Our starting design is a 77-residue helical minibinder, and its target is a PIN domain-containing protein from Euryarchaeota.

Target: MSFLRVVKGTNVYIDANIFLYVAFKQKYMEDCRDFLKKINNKELMGFVSIVVLDEVLFKLIQAEASVKFNMPLNSTVQFLKMNPGKIHELKTCWHALNKILSMNITVLDTPMDFNLVMNICREYKLLTRDALHVSVMRTHGITQIATNDGDFKRVPEISVLTPS

Starting binder: SKLTKNQVMAIVYLYSLFAVTSKSDKVEEYIDELYEIAKKSADSDSNELSEEDVEKAEELIEKIIEELEKEEEEEEQ

A model of the two together, with the target as the first chain:
């Protein structure tokens, strides 16, 4: 078992939950914040895909909509779907996502061959989101993932760096 | 028109990633203070904040935005 604090000078794929623990002040926030500061300070090289950015942005959209339109977080998606013009009024969530992109982070292309994803699902018993992450990592030769999801341990070439 | 506990918490969520890239510990300190104000809502069904807490929250939000705008101007140079 490896922890987020362990490695310097190496490439790390960053799962969305690392960013979300920091954003939403959750249990592992301090460990994840310290890790992301190492990325930002160029002590580590971070990697994400559009799948990671999508998940983080979706949560940030909900947070801004909650503030701007004065509603609970769990009401925001339905509201925006019924009032799509209100999406144009959001400003800060895009900027917040760009802060991730301003760190020492490279956005990796997602593979076009979806058979790779389906084969990973079947072989390692992973659901599609996790199999997408594995497909990106495998395609780009990245073998370390920062995540709280233990399911990635089923993939033998992947080292899982877990927050604590 | 008056800030609610849910709105303060959502602001905390929205700005917490900004603290990671901020060169100043002030942004994180202000966010932590906002979090404590909003955390009081966990003990009650009411979404209301006291007048004192509303004033504190508004001041903290203004300070967060000021610090972030200042840093953004410096980064664009």

Everything you hear about structures and outcomes comes from prediction, with no binding measured. The binder's first helix does most of the touching, laying Y13, L14, L17, F18 and V20 against a largely nonpolar, helical stretch of the target. From the second helix, E28 and D32 form salt bridges with the target's R33 and K25.

## Trial 1: Positions 15 and 75

Introducing Y15F + E75Y lowers the binder's predicted affinity. In the baseline, our best design so far, Y15 rests on the target's T92 and E75 just grazes its K99. We remove a hydroxyl and a negative charge together, and the model cannot place the variant reliably, so either could be responsible.

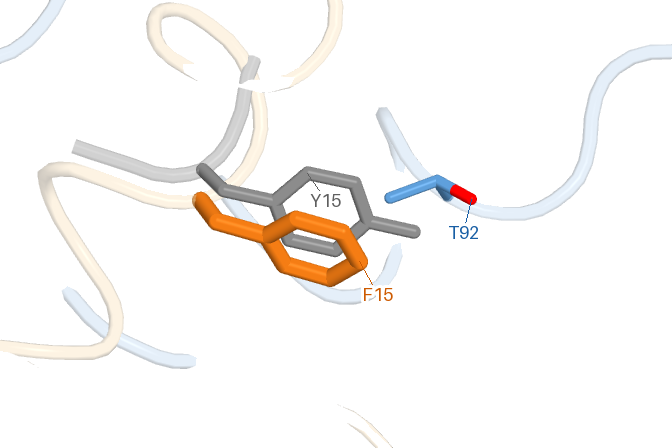
Y15F beside the target's T92, with the old side chain gray, the new one orange and target residues blue. Throughout, dashed lines are the polar contacts of just the one model drawn; the text counts only contacts that most of the models share.

## Trial 2: Position 17

L17F is flagged as probably neutral for predicted affinity. Leucine sits against the target's V22, A23 and I100; phenylalanine keeps those and also reaches F19, L36 and L60. This greasy pocket seems to accept a ring without rewarding it, and we keep leucine.

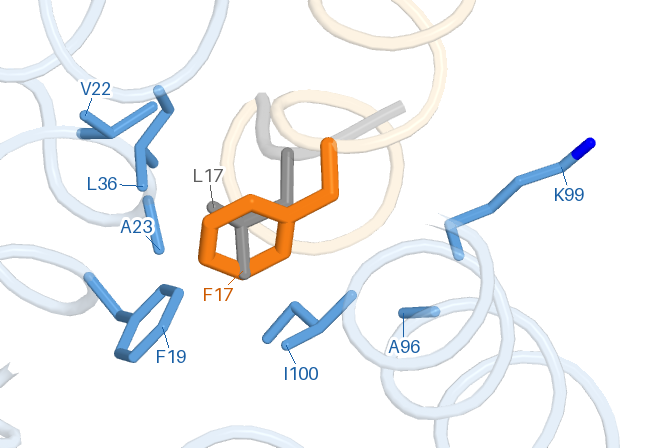
L17F among the target's F19, V22, A23, L36 and I100.

## Trial 3: Position 15

Checked by computation, Y15R looks like a downgrade. The ring that lay on the target's T92 becomes a flexible, charged chain, and the binder's placement turns uncertain. Perhaps this spot needs a flat face to cover threonine's methyl group.

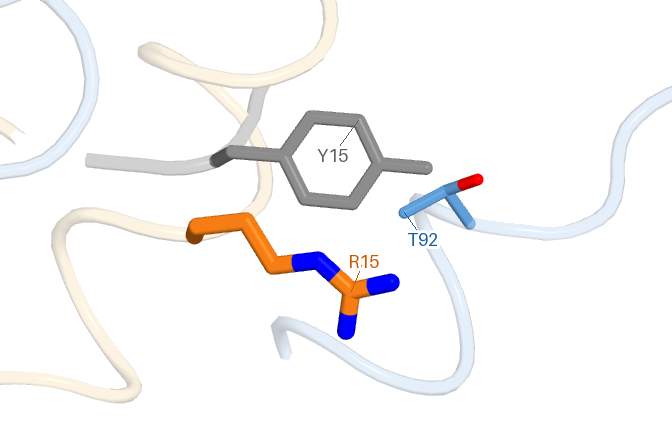
Y15R next to the target's T92.

## Trial 4: Positions 20, 28 and 35

The model says V20M + E28K + Y35R greatly weakens the interface. V20 was nestled against the target's L36, K37 and M103, E28 paired with R33, and Y35 leaned on K25. We get no dependable pose. New positive charges facing a positive patch are plausible culprits, though the longer methionine might also crowd its site.

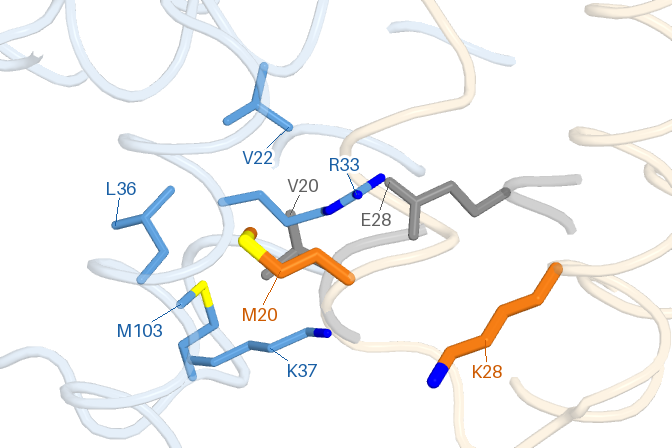
V20M and E28K with the target's V22, R33, L36, K37 and M103.

## Trial 5: Positions 12, 14 and 32

With V12A + L14E + D32E, predicted affinity falls sharply. V12 and D32 both met the target's K25, while L14 lay against E64, T92 and C93. The new arrangement is unresolved. I suspect the charge placed near the target's own E64, but the changes aren't separated.

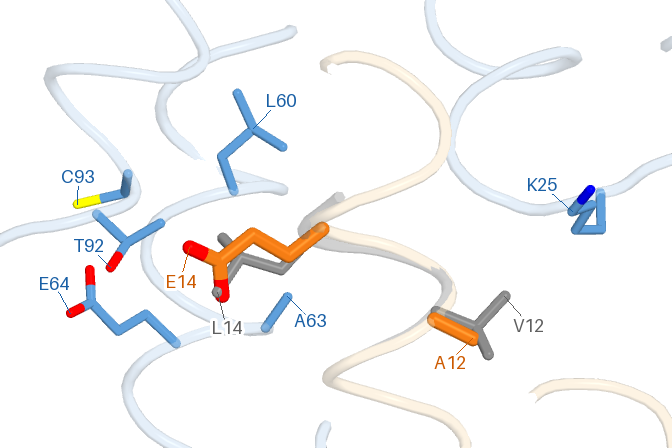
L14E and V12A laid onto the earlier pose, near the target's K25, E64, T92 and C93.

## Trial 6: Positions 13, 21 and 28

Y13R + T21S + E28Y is flagged for a large predicted affinity loss. Y13 covered the target's F24 and L73, T21 touched K99 and M103, and E28 bridged to R33. The model finds no convincing fit. Charge on a nonpolar patch, a missing methyl and a lost acid could each contribute.

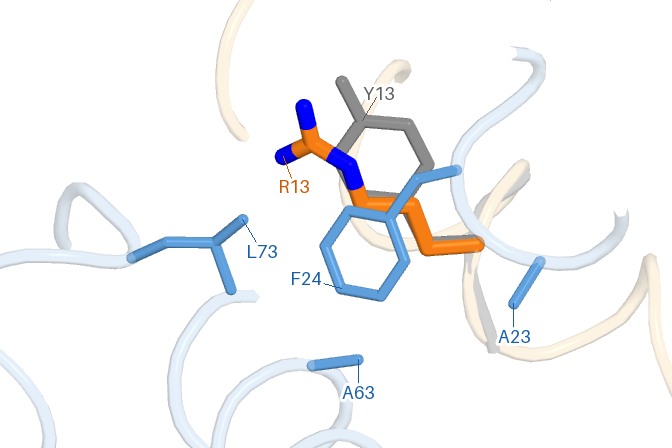
Y13R among the target's A23, F24, A63 and L73.

## Trial 7: Positions 18 and 35

F18Y + Y35F comes out of the calculation as an upgrade. Y18 stays against the target's H95, A96 and K99, giving up T92 but hydrogen bonding to H95. F35 leans on K25 as tyrosine did, and the binder's E72 picks up a salt bridge with K99. The new polar links may help, though neither change is tested alone. Both enter the baseline.

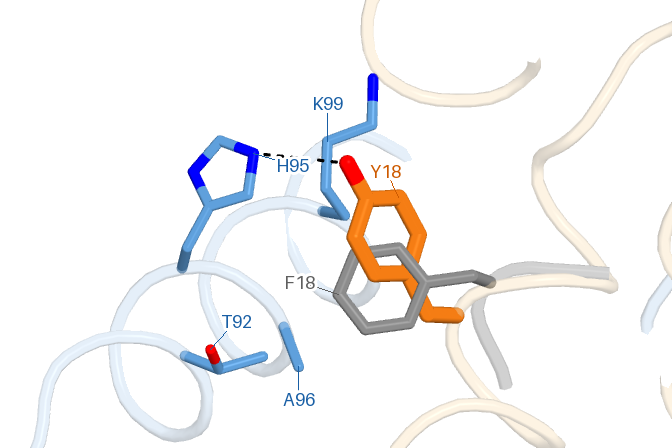
F18Y beside the target's T92, H95, A96 and K99.

## Trial 8: Position 7

The model says Q7V weakens the interface. Glutamine hydrogen bonded to the backbone of the target's V67 and rested against V67 and N70. Valine, shorter and nonpolar, only brushes V67, and the binder's E72 salt bridge goes too. In this setting, glutamine's reach appears useful.

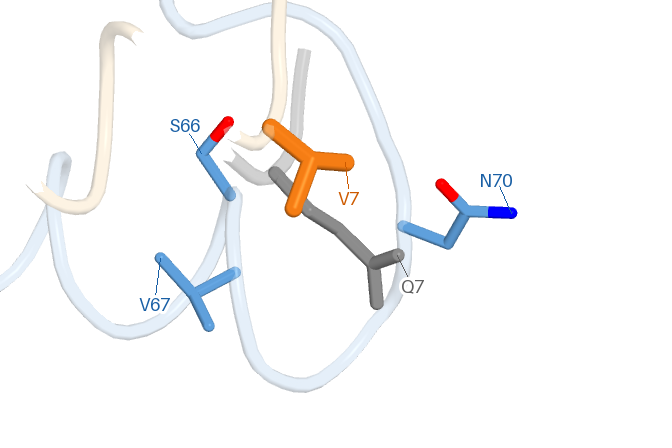
Q7V near the target's S66, V67 and N70.

## Trial 9: Positions 18 and 27

Introducing Y18F + V27L reduces the expected affinity. The ring still meets the target's H95, A96 and K99, but its hydrogen bond disappears, as does the binder's E72 salt bridge. Position 27 has no lasting target contact either way. The lost polar links may matter, or leucine may act indirectly.

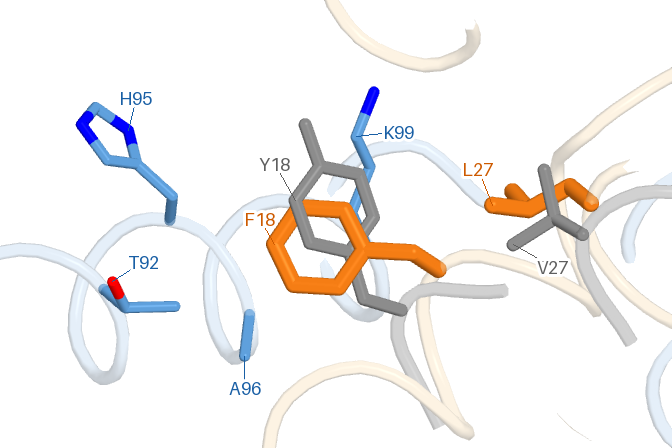
Y18F and V27L, shown with the target's T92, H95, A96 and K99.

## Trial 10: Position 6

N6S is flagged for a possible loss of predicted affinity. Asparagine only skimmed the target's S66, M71 and P72, and serine makes no consistent contact. Next door, the binder's Q7 loses its hydrogen bond to the target's V67, so even a marginal residue may help position its neighbor.

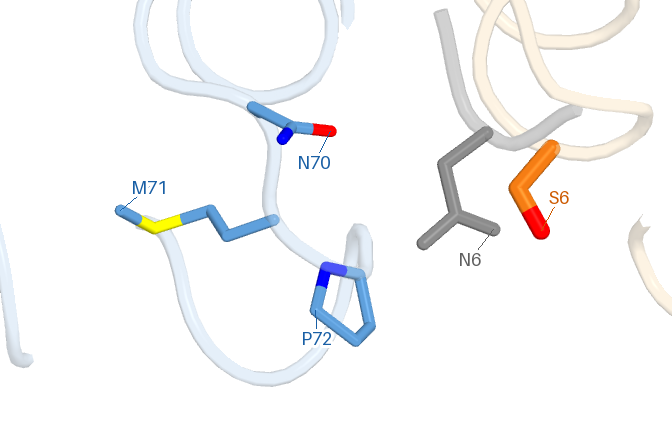
N6S near the target's N70, M71 and P72.

## Trial 11: Positions 10 and 28

In the calculation, A10E + E28F looks like a step down. A10 fitted against the target's S66 and V67; glutamate bridges to K68 but comes close to the negative E64. F28 lies on R33, replacing a salt bridge with K37. The binder shifts and its Q7 hydrogen bond breaks, so the new contacts apparently don't repay the disruption.

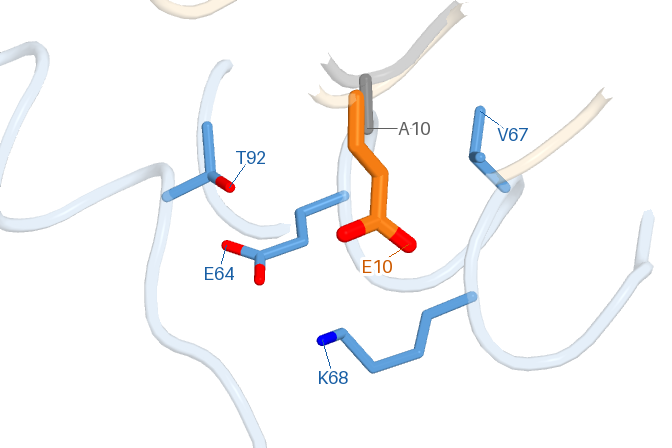
A10E near the target's E64, V67, K68 and T92, with the old binder laid onto the new pose.

## Trial 12: Positions 7, 11 and 18

The model says Q7V + I11A + Y18F strengthens the interface. V7 keeps contact with the target's N70 without the hydrogen bond to V67, and A11 largely withdraws from V67. F18 gives up its hydrogen bond and regains T92. Elsewhere, the binder's A10 reaches L73, V20 reaches M103 and E28 pairs with R33.

Notice that Q7V and Y18F each appeared in a losing trial. Smaller side chains at 7 and 11 may let the helix settle differently, but we can only credit the combination. All three join the baseline.

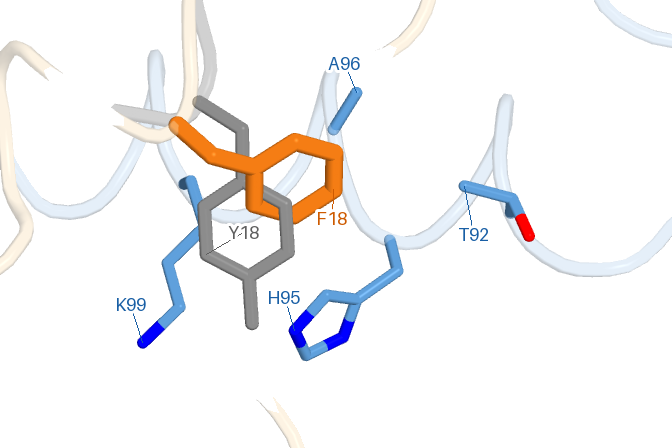
Y18F against the target's T92, H95, A96 and K99.

## Trial 13: Positions 14, 18 and 75

Introducing L14N + F18Q + E75Q cuts predicted affinity steeply. L14 lay on the target's A63, E64 and T92, F18 spanned T92, H95, A96 and K99, and E75 paired with K99. No trustworthy pose emerges. Amides are probably poor substitutes for this nonpolar packing, and we sacrifice a salt bridge as well.

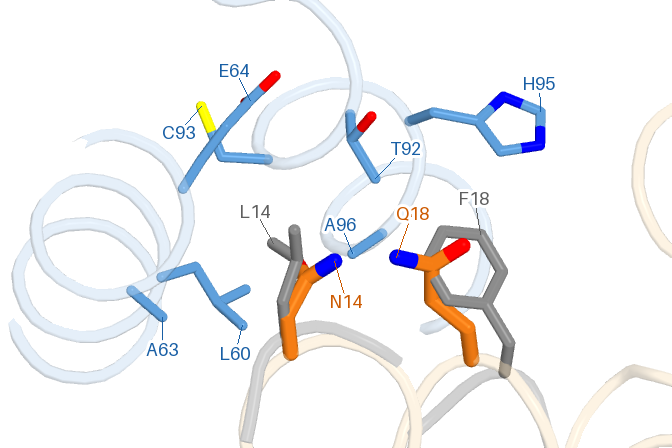
L14N and F18Q laid onto the earlier pose, near the target's A63, E64, T92, H95 and A96.

## Trial 14: Position 14

L14K is flagged for a predicted drop in affinity. Lysine keeps the target's T92 and touches H95, but leaves A63 and E64, forming no salt bridge with that acid. The binder's A10 and Y13 also lose the target's L73. Together with the glutamate and asparagine variants, this suggests a preference for a hydrophobic side chain.

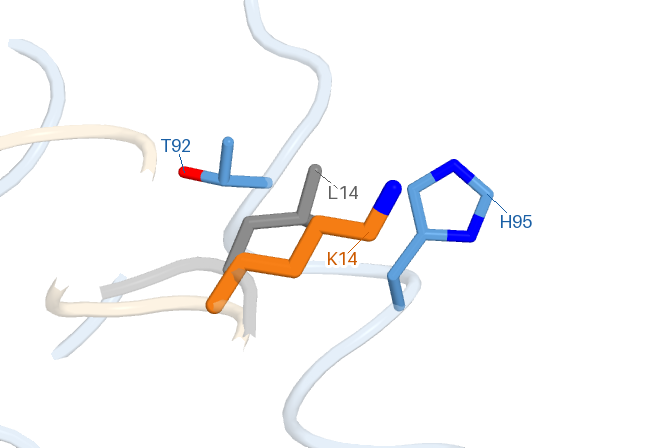
L14K beside the target's T92 and H95, with the old binder laid onto the new pose.

## Trial 15: Position 18

Checked in the model, F18A looks like a downgrade. Alanine retains the target's A96 but cannot reach T92, H95 or K99, and the binder's Y13 moves off L73 onto other neighbors. Being nonpolar seems insufficient here; the surface apparently needs a ring's breadth.

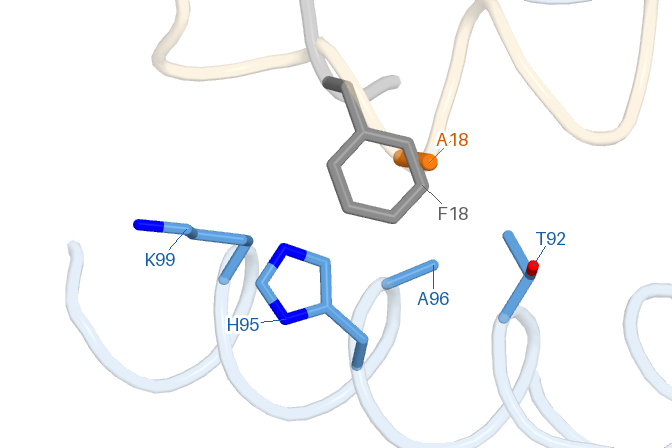
F18A with the target's T92, H95, A96 and K99.

## Trial 16: Position 21

The model says T21D severely weakens the interface. Threonine sat against the target's K99 and M103, and with aspartate the binder has no reliable placement. A nearby lysine doesn't guarantee that an acid will suit. Losing a methyl and pressing charge against methionine may cost too much.

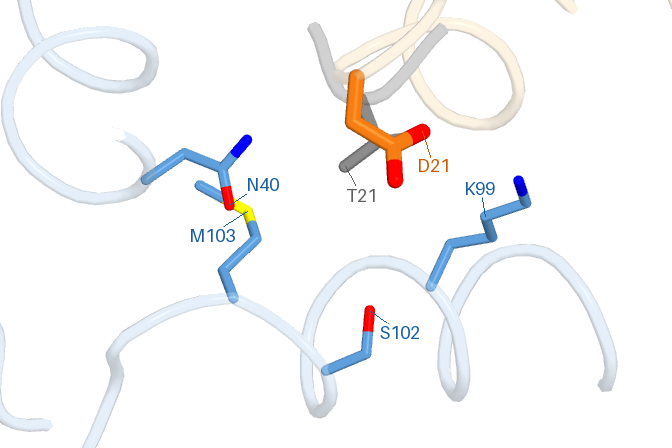
T21D near the target's N40, K99, S102 and M103.

## Trial 17: Position 13

Introducing Y13I raises predicted affinity. Tyrosine touched the target's F24 and L73; isoleucine keeps F24 and trades L73 for A23 and A63. The binder's M9, A10 and L14 gain contacts with F24, A63 and C93, respectively. A compact, branched side chain probably lets the helix sit more snugly, and we keep it.

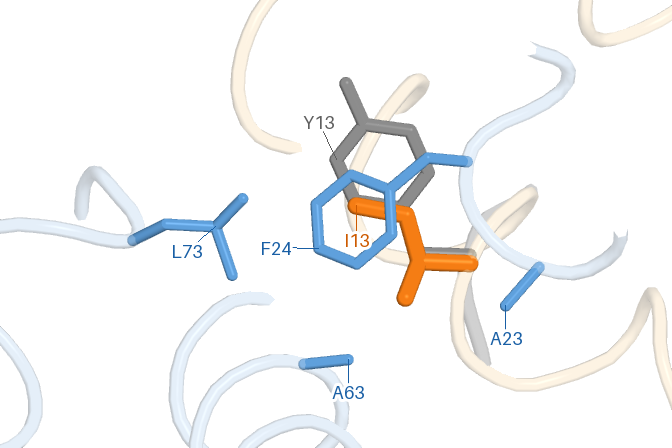
Y13I among the target's A23, F24, A63 and L73.

## What the target wants

Our best design carries Q7V + I11A + Y13I + Y35F, with position 18 back at phenylalanine. Its interface is modelled with confidence, and it is predicted to bind far better than the start.

Final binder: SKLTKNVVMAAVILYSLFAVTSKSDKVEEYIDELFEIAKKSADSDSNELSEEDVEKAEELIEKIIEELEKEEEEEEQ

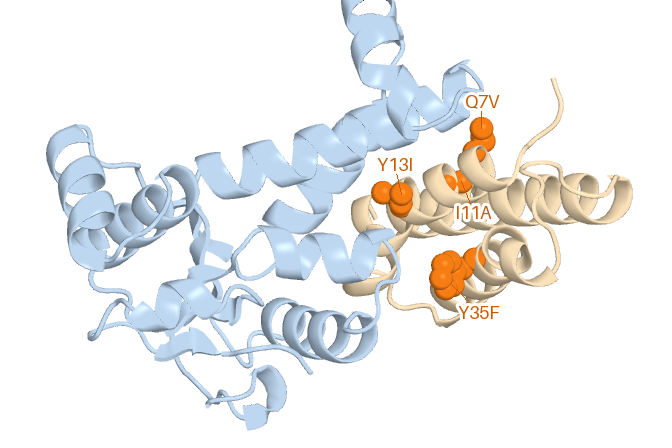
The final complex, with the target pale blue, the binder pale orange and side chains that differ from the start as orange spheres.

The predictions favor a mostly hydrophobic face on the binder's first helix: isoleucine at 13 against the target's A23, F24 and A63, leucine at 14 by T92 and C93, leucine or phenylalanine at 17 by V22 and I100, and an aromatic ring at 18 across H95, A96 and K99. They support keeping Y15 and T21, and favor V7 with A11 in the combination tried.

Around that face, the best model retains the small A10, V20 and the F35 ring, while E28, D32 and E75 pair with the target's R33, K37, K25 and K99. Support for these is less direct, since they were only altered alongside other positions. Above all, the predictions argue against shrinking the ring at 18 to alanine and against charge on the packing face, as with K14, R15 or D21, even when an opposite charge on the target lies close by.